Student: The target is a DUF2188 domain-containing protein from Rhodococcus, possibly just one domain of it: MSRKAIHVVPSADGWAARRPNAQRSSGNASTQAEAMKIARRVLGNDGGGEMRIHRPNGQMRAADTIAPGNDPRKSKG

The starting antibody Fv is: VH: EVQLVESGGNLVQPGGSLRLSCEVSGFTVSSYAMSWVRQAPGQGLEWLSIIYFYGDTSYAESVKDRFTISRPDSKNTLYLQMNSLRAEDTGTYFCARGLSEYNATMDVWGQGTTVTVSS VL: DIQMTQSPSSLSASVGDRVTITCQASQDIDDDLNWYQQKPGKAPKLLIYGASNLHTGVSSKFSGSGSGTHFTLTISSLQPEDIATYYCQQDNNRPFSFGGGTKVEIK

Computed backbone of the complex, before any changes:
Amino acid sequence: MSRKAIHVVPSADGWAARRPNAQRSSGNASTQAEAMKIARRVLGNDGGGEMRIHRPNGQMRAADTIAPGNDPRKSKG
Amino acid sequence: EVQLVESGGNLVQPGGSLRLSCEVSGFTVSSYAMSWVRQAPGQGLEWLSIIYFYGDTSYAESVKDRFTISRPDSKNTLYLQMNSLRAEDTGTYFCARGLSEYNATMDVWGQGTTVTVSS
Amino acid sequence: DIQMTQSPSSLSASVGDRVTITCQASQDIDDDLNWYQQKPGKAPKLLIYGASNLHTGVSSKFSGSGSGTHFTLTISSLQPEDIATYYCQQDNNRPFSFGGGTKVEIK
């Protein structure tokens, strides 16, 4: 299972960060850029993974590899 | 094998309501983006609404707050609830399925159902 | 909203002619442009998506090109079965607007 991915997809008049097969989003935003920030934060906190960015028509625009976000010692906790 | 069949088009007075249905076969409606498009008599195509496979919706401004797209899980059917109908809503209404799970490009279309809004 | 201006609004050509239809977007839409064919009394049929990708099962006499704001659909050799109205549609941003259509007839 490739559970370490988040899709940045259209939602209402804005965007959402959604894990594959999730019933609810990891977060919503009015712009794609803000939804991407949510996706980076969530993936970073979950050991990193792939952020898959979609166009409004649903086609994949980009996929970014996100490094693990924080070592608890490095992140000042 | 993949089919979309619209129904529910009728003659209705201004201010009235209609519910259009799009029965699908050969696929599960919740696995694809689904869209509604209309065409006034003798006129071009107008995009109205989409429901993405994950359930989120979007609308054209001309129908926002009056029309509601939905796909109840139990019926394998797409709906368009149309309220506060106006003469300019007269036309043929098509439902369409996206190319794939994420790709909402309108691949398969129904034959359309006709709505007439007239006093 | 992104406005799509389609030219010409109608045309007549002879069987075997090469036909070109154009579509202009009011802003940059990358390659997020689709072409549809609609025969009288029928539902639209997807021909091309993403500006230049021929949809499965569509004749290779249809081709699309362009990016940004200017796009073309070409029919390499017009036949009677190609009598239809052709629409472009952008899906770069919601609402996913259509052009006004081009009615193609045989002389």
């Amino acid at each position: 299972m490739s559970r370490k991915a988040i899709h940045v997809v259209p939602s209402a008049d804005g965007w959402a960060a959604r894990r594959p097969n999730a019933q609810r989003s990891s977060g919503n935003a009015s712009t794609q850029a803000e939804a991407m920030k949510i996706a980076r934060r969530v993936l970073g906190n979950d050991g990193g993974g792939e952020m898959r960015i979609h166009r409004p028509n649903g086609q994949m625009r980009a996929a970014d590899t996100i490094a693990p976000g924080n070592d608890p010692r490095k992140s000042k906790g | 094998e993949v089919q979309l069949v619209e129904s529910g088009g009728n003659l209705v007075q201004p201010g009235g309501s209609l519910r259009l249905s799009c029965e699908v076969s050969g696929f599960t409606v919740s696995s694809y983006a689904m869209s509604w498009v209309r065409q006034a008599p003798g006129q071009g195509l107008e995009w109205l609404s989409i429901i993405y496979f994950y359930g989120d919706t979007s609308y054209a401004e001309s129908v926002k707050d009056r029309f509601t797209i939905s796909r109840p899980d139990s019926k394998n059917t797409l709906y368009l609830q149309m309220n506060s109908l106006r003469a300019e809503d007269t036309g043929t209404y098509f439902c369409a399925r996206g190319l794939s799970e994420y790709n909402a490009t309108m691949d398969v279309w129904g034959q359309g159902t006709t709505v007439t809004v007239s006093s | 909203d992104i406005q799509m201006t389609q030219s010409p609004s109608s045309l007549s050509a002879s069987v075997g002619d090469r036909v070109t239809i154009t579509c202009q977007a009011s802003q940059d839409i990358d390659d997020d442009l689709n072409w549809y064919q609609q025969k009288p009394g029928k539902a639209p049929k997807l021909l091309i998506y993403g500006a230049s990708n021929l949809h499965t099962g569509v004749s290779s006499k249809f081709s699309g090109s362009g990016s940004g704001t200017h796009f073309t659909l070409t029919i390499s050799s017009l036949q009677p079965e190609d009598i239809a109205t052709y629409y472009c549609q952008q899906d770069n941003n919601r609402p996913f607007s259509f052009g006004g259509g081009t009615k193609v007839e045989i002389k």

Tutor: The structures and binding outcomes here are all predictions, with no affinity measurements behind them.

Student: Briefly, what does VH N103Y, numbering sequentially along each chain, do to binding?

Tutor: It is predicted to improve it, so this becomes the parent sequence. In CDR-H3, Asn103 rests against the target's Gln59, while tyrosine reaches Asn57 as well. A broad ring plausibly covers this loop better than a small amide.

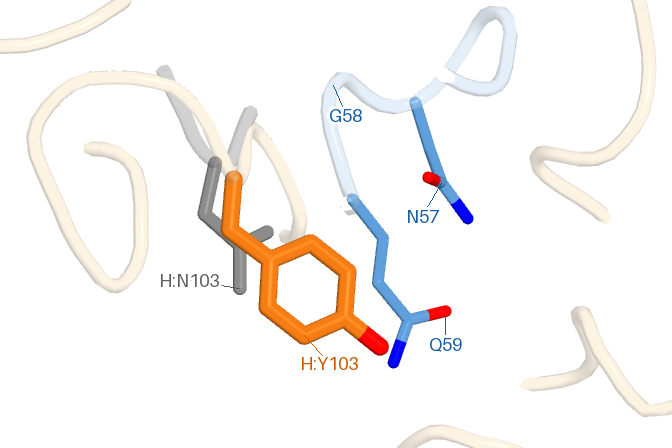
VH N103Y is shown by target Asn57, Gly58 and Gln59, with the old side chain gray, the new one orange and the target blue. Here and below, any dashes link polar atoms that lie close in one sampled model; only those that persist from model to model count as bonds in the text.

Student: Is the VH Y102P variant worse at binding than the parent sequence?

Tutor: Yes, it is predicted to be worse. Tyr102, also in CDR-H3, hydrogen-bonds to target His7 and lies against His7, Val9 and His54 on the strands. Proline only grazes His54 and the neighboring loop, probably lacking the reach.

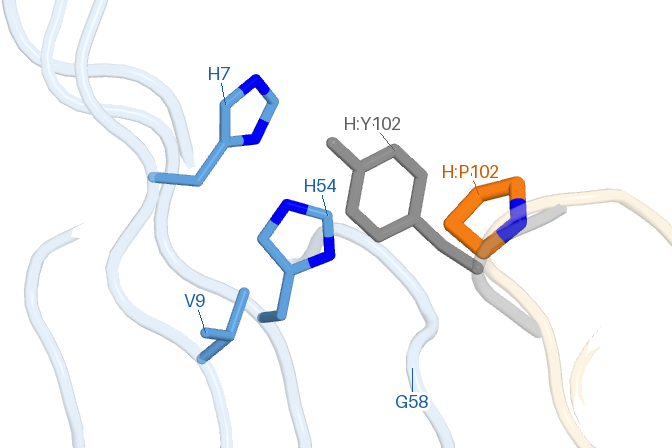
VH Y102P is shown with target His7, Val9, His54 and Gly58.

Student: VH Y52P/Y103H: keep or toss?

Tutor: Toss; predicted binding worsens sharply, and no reliable bound arrangement emerges. In the parent sequence, Tyr52 of CDR-H2 sits against target Pro10 and hydrogen-bonds to the Pro56 backbone, while Tyr103 covers Asn57 and Gln59. This step cannot separate the two replacements.

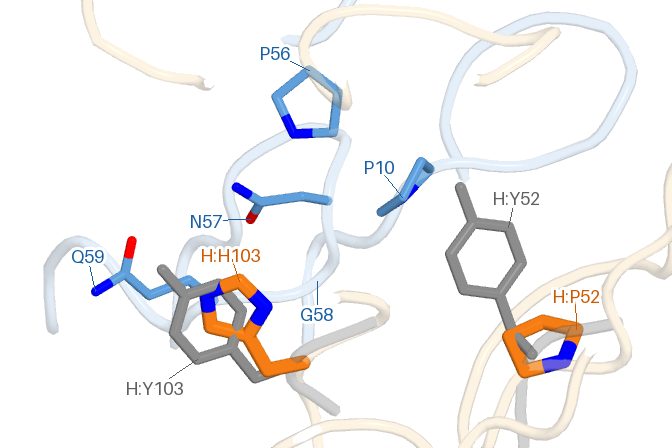
VH Y52P/Y103H is shown with target Pro10, Pro56, Asn57 and Gln59.

Student: How does VH Y102T affect binding?

Tutor: It impairs predicted binding. Threonine gives up the contacts with target His7, Val9 and His54 and merely brushes the Asn57 to Gln59 loop. VH Tyr54 gains contact with target Pro10, but VH Thr57 loses its backbone hydrogen bond to Ala12. A hydroxyl on so short a side chain seems no substitute for tyrosine.

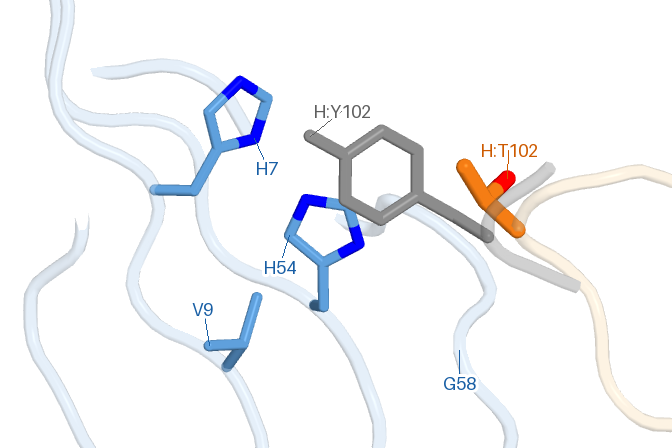
VH Y102T is shown with target His7, Val9, His54 and Gly58.

Student: Does VH Y103V bind worse than the parent sequence?

Tutor: No, they are predicted to be comparable, and Tyr103 stays. Valine keeps the contact with target Gln59 but not Asn57. Reaching Asn57 therefore looks dispensable here, and some nonpolar surface against Gln59 may be enough.

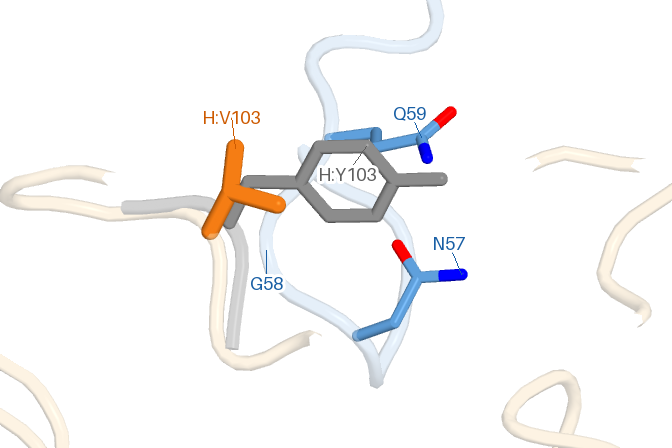
VH Y103V is shown with target Asn57, Gly58 and Gln59.

Student: Keep or toss VH Y102H?

Tutor: Toss; modelled binding worsens. Histidine is aromatic, but it settles against target Gln59 instead of His7, Val9 and His54. The loop rearranges too: VH Tyr103 trades Gln59 for Gly58 and takes over VH Ala104's backbone hydrogen bond to Asn57. VL Asp32 also stops nestling against target Arg55. A smaller, more polar ring apparently cannot hold tyrosine's place.

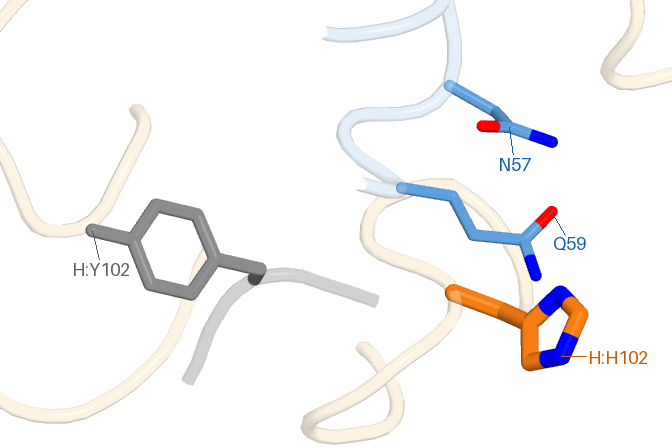
VH Y102H is shown with target Asn57 and Gln59, the old binder laid onto the new pose.

Student: Briefly, VH Y103R and binding?

Tutor: The prediction is weaker binding. Arginine retains target Gln59 and loses Asn57, though VH Ala104 now leans on Asn57. Valine loses the same contact without penalty, so that is an unlikely cause. Perhaps positive charge is unwelcome beside a target loop that carries Arg55.

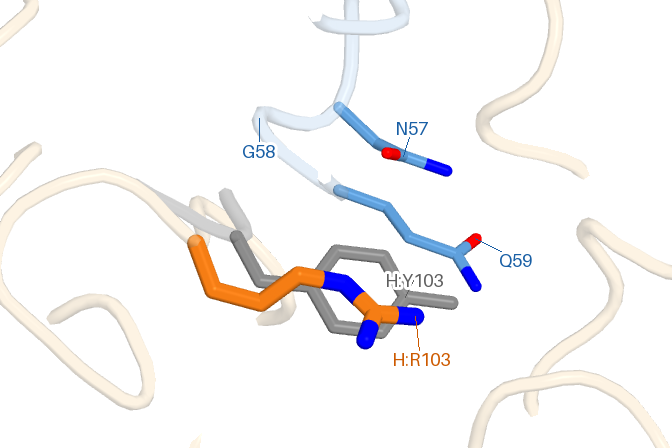
VH Y103R is shown with target Asn57, Gly58 and Gln59.

Student: Is VH Y52G a worse binder than the parent sequence?

Tutor: Yes, it is predicted to be far worse, with no dependable placement on the target. Glycine removes both the ring against target Pro10 and the hydroxyl available to the Pro56 backbone. As a lone replacement, it suggests that Tyr52 is an anchor linking two target segments.

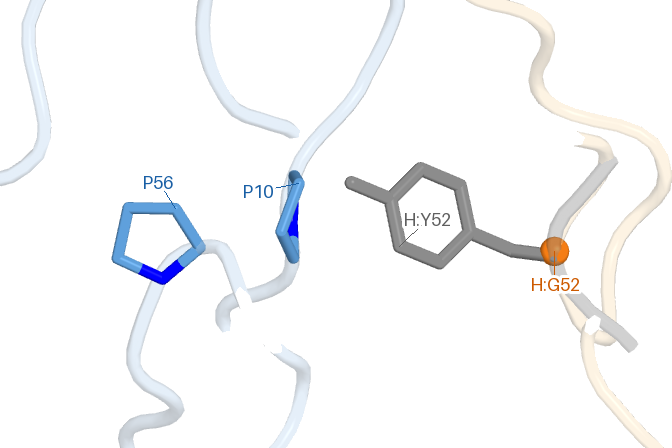
VH Y52G is shown with target Pro10 and Pro56, the variant laid onto the earlier design's pose.

Student: VH S58Y/VL D91T: keep or toss?

Tutor: Toss; expected binding drops steeply, and the complex becomes too uncertain to read. In the parent sequence, Ser58 of CDR-H2 hydrogen-bonds to the backbone of target Ala12, and Asp91 of CDR-L3 holds Asn57 through close contact and hydrogen bonds. Crowding by tyrosine or loss of the carboxylate could each be responsible.

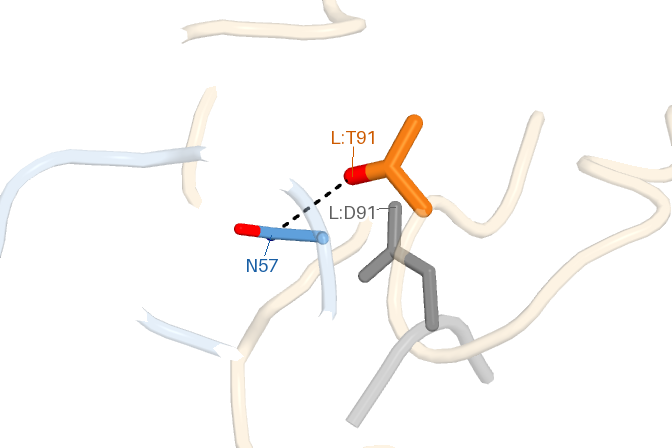
VL D91T is shown with target Asn57.

Student: What does VH Y54R do to binding?

Tutor: It greatly impairs predicted binding, leaving no trustworthy pose. Tyr54 of CDR-H2 lies against target Val9 and Arg18 and hydrogen-bonds to the Pro10 backbone. An aromatic face suits both valine and arginine, whereas a new positive charge would probably be repelled by Arg18.

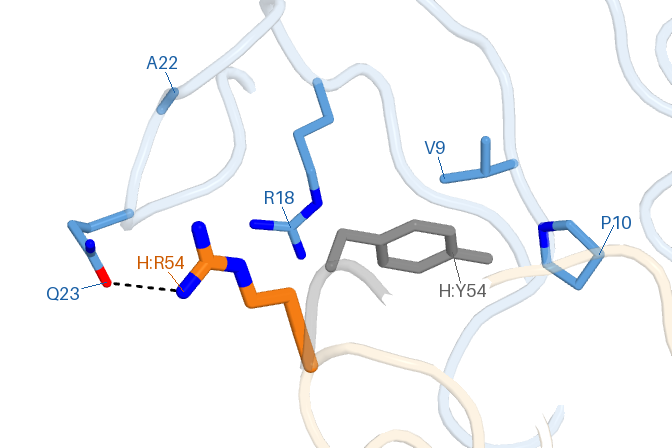
VH Y54R is shown with target Val9, Pro10 and Arg18.

Student: Is VH Y52N/VL R94N worse than the parent sequence?

Tutor: Yes, much worse in the prediction, and its position on the target is unresolved. Besides removing Tyr52's ring, it shortens Arg94 of CDR-L3, which touches target Pro10 and hydrogen-bonds to the backbones of Ala12 and Gly14. Asparagine probably spans neither gap, but losing Tyr52 could suffice, so Arg94's share is unknown.

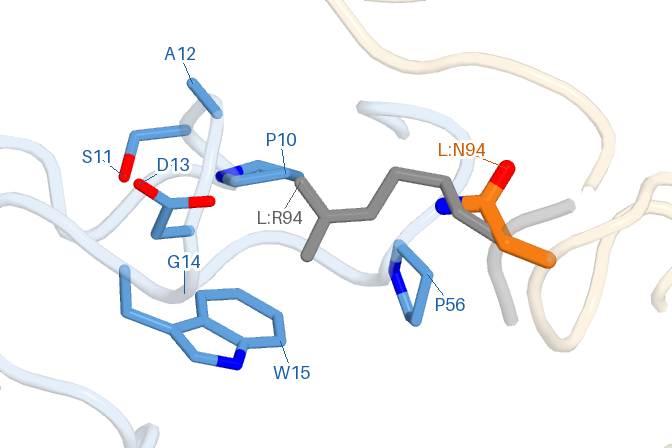
VL R94N is shown with target Pro10, Ala12 and Gly14.

Student: Should VH Y102Q be kept or tossed?

Tutor: Tossed; computed binding worsens. Glutamine loses the contacts with target His7 and Val9 and only skims His54 and the stretch from Asn57 to Met60. Like proline, threonine and histidine, it seems to lack the broad, long ring this patch favors.

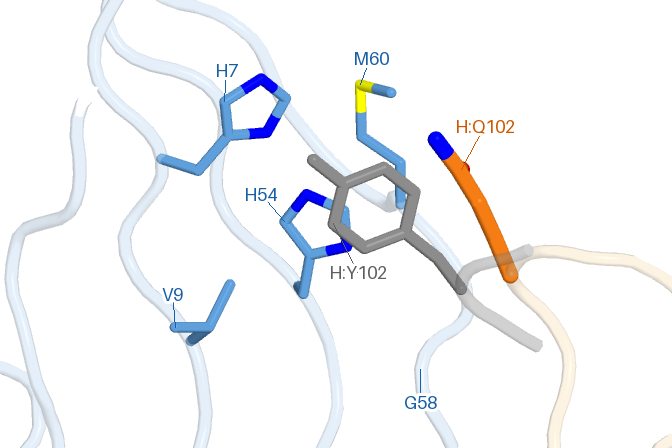
VH Y102Q is shown with target His7, Val9, His54 and Met60.

Student: Briefly, VH D107A/VL S52D and binding?

Tutor: Predicted binding improves, and both enter the parent sequence. Neither position, in CDR-H3 and CDR-L2 respectively, touches the target consistently before or after, so contacts do not explain the gain. Altered loop shape or charge placement is conceivable, and neither replacement can be credited alone.

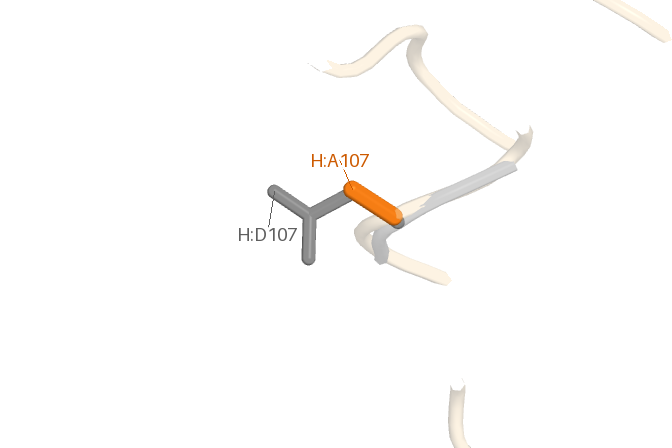
VH D107A is shown with no target residue close enough to be drawn.

Student: Does VL N92P bind worse than this parent sequence?

Tutor: Yes, it is predicted to be far worse. Old and new residues alike only graze target Pro56. Next door in CDR-L3, the Asp91 backbone swaps its hydrogen bond with Asn57 for one to that residue's backbone, and VL Asp30 gains a salt bridge to Arg55. These shifts hardly account for so large a loss, though proline may strain the loop.

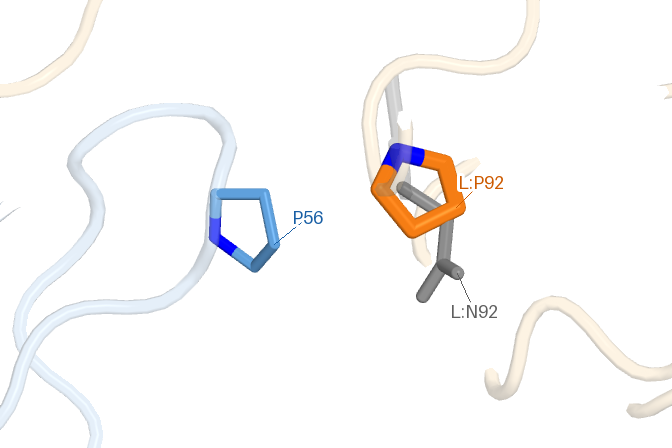
VL N92P is shown with target Pro56.

Student: VH Y54H: keep or toss?

Tutor: Toss; predicted binding worsens, though less than with arginine. Histidine preserves the contacts with target Val9 and Arg18 and the hydrogen bond to the Pro10 backbone. Elsewhere, VH Asp56 loses its hydrogen bond to Ser11, and VL Asp30 pairs with Arg55. The contacts leave the cause unclear, but the smaller ring may cover the patch less well.

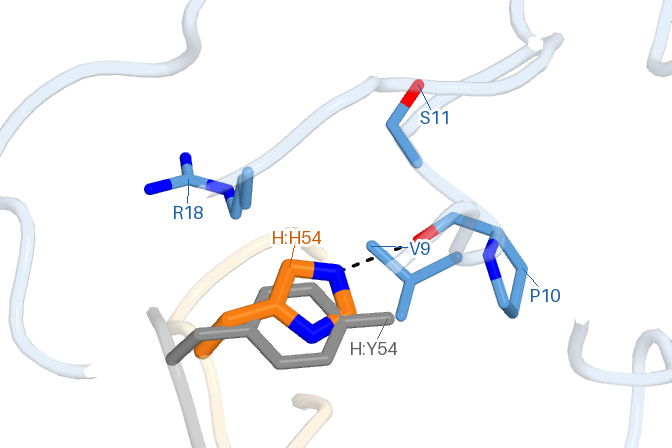
VH Y54H is shown with target Val9, Pro10, Ser11 and Arg18.

Student: And what does VL F96W do to binding?

Tutor: It is predicted to improve it, and it joins the parent sequence. Phe96 in CDR-L3 rests on target Pro56, and tryptophan extends to Asn57 too, plausibly filling the space better. VH Tyr54 also gains contact with Pro10, while VH Asp56 moves its hydrogen bond from Ser11 to the Ala12 backbone.

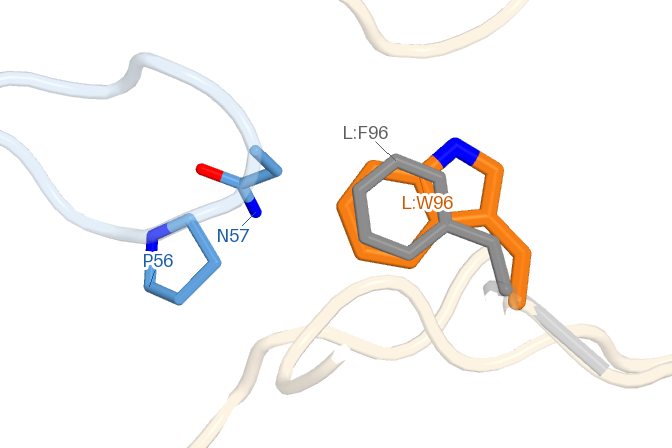
VL F96W is shown with target Pro56 and Asn57.

Student: Which design is best overall?

Tutor: The one carrying VH N103Y/D107A and VL S52D/F96W, predicted to bind far better than the start, with a confidently modelled interface: VH: EVQLVESGGNLVQPGGSLRLSCEVSGFTVSSYAMSWVRQAPGQGLEWLSIIYFYGDTSYAESVKDRFTISRPDSKNTLYLQMNSLRAEDTGTYFCARGLSEYYATMAVWGQGTTVTVSS VL: DIQMTQSPSSLSASVGDRVTITCQASQDIDDDLNWYQQKPGKAPKLLIYGADNLHTGVSSKFSGSGSGTHFTLTISSLQPEDIATYYCQQDNNRPWSFGGGTKVEIK

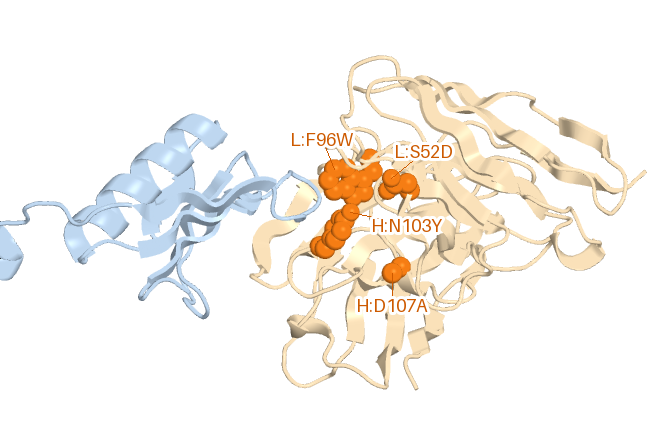
The final complex is shown with the target pale blue, the binder pale orange and the side chains that differ from the start as orange spheres.

Student: So what does this target want from a binder?

Tutor: The predictions favor large aromatic side chains on its strands and prolines: VH Tyr52 at Pro10 and Pro56, VH Tyr54 at Val9 and Arg18, VH Tyr102 at His7, Val9 and His54, and VL Trp96 at Pro56 and Asn57. Against Gln59, VH position 103 accepts tyrosine or valine.

Polar partners surround these rings, though none is tested alone. VL Asp30, Asp31 and Asp32 pair with target Arg55, and VH Asp56 with Arg18. VL Asp91 and the VH Ala104 backbone hydrogen-bond to Asn57, while VL Arg94 reaches the backbone of Ser11 and Gly14.

The predictions disfavor shrinking the tyrosines at VH 52, 54 and 102, placing arginine at VH 54 or 103, and putting proline at VL 92.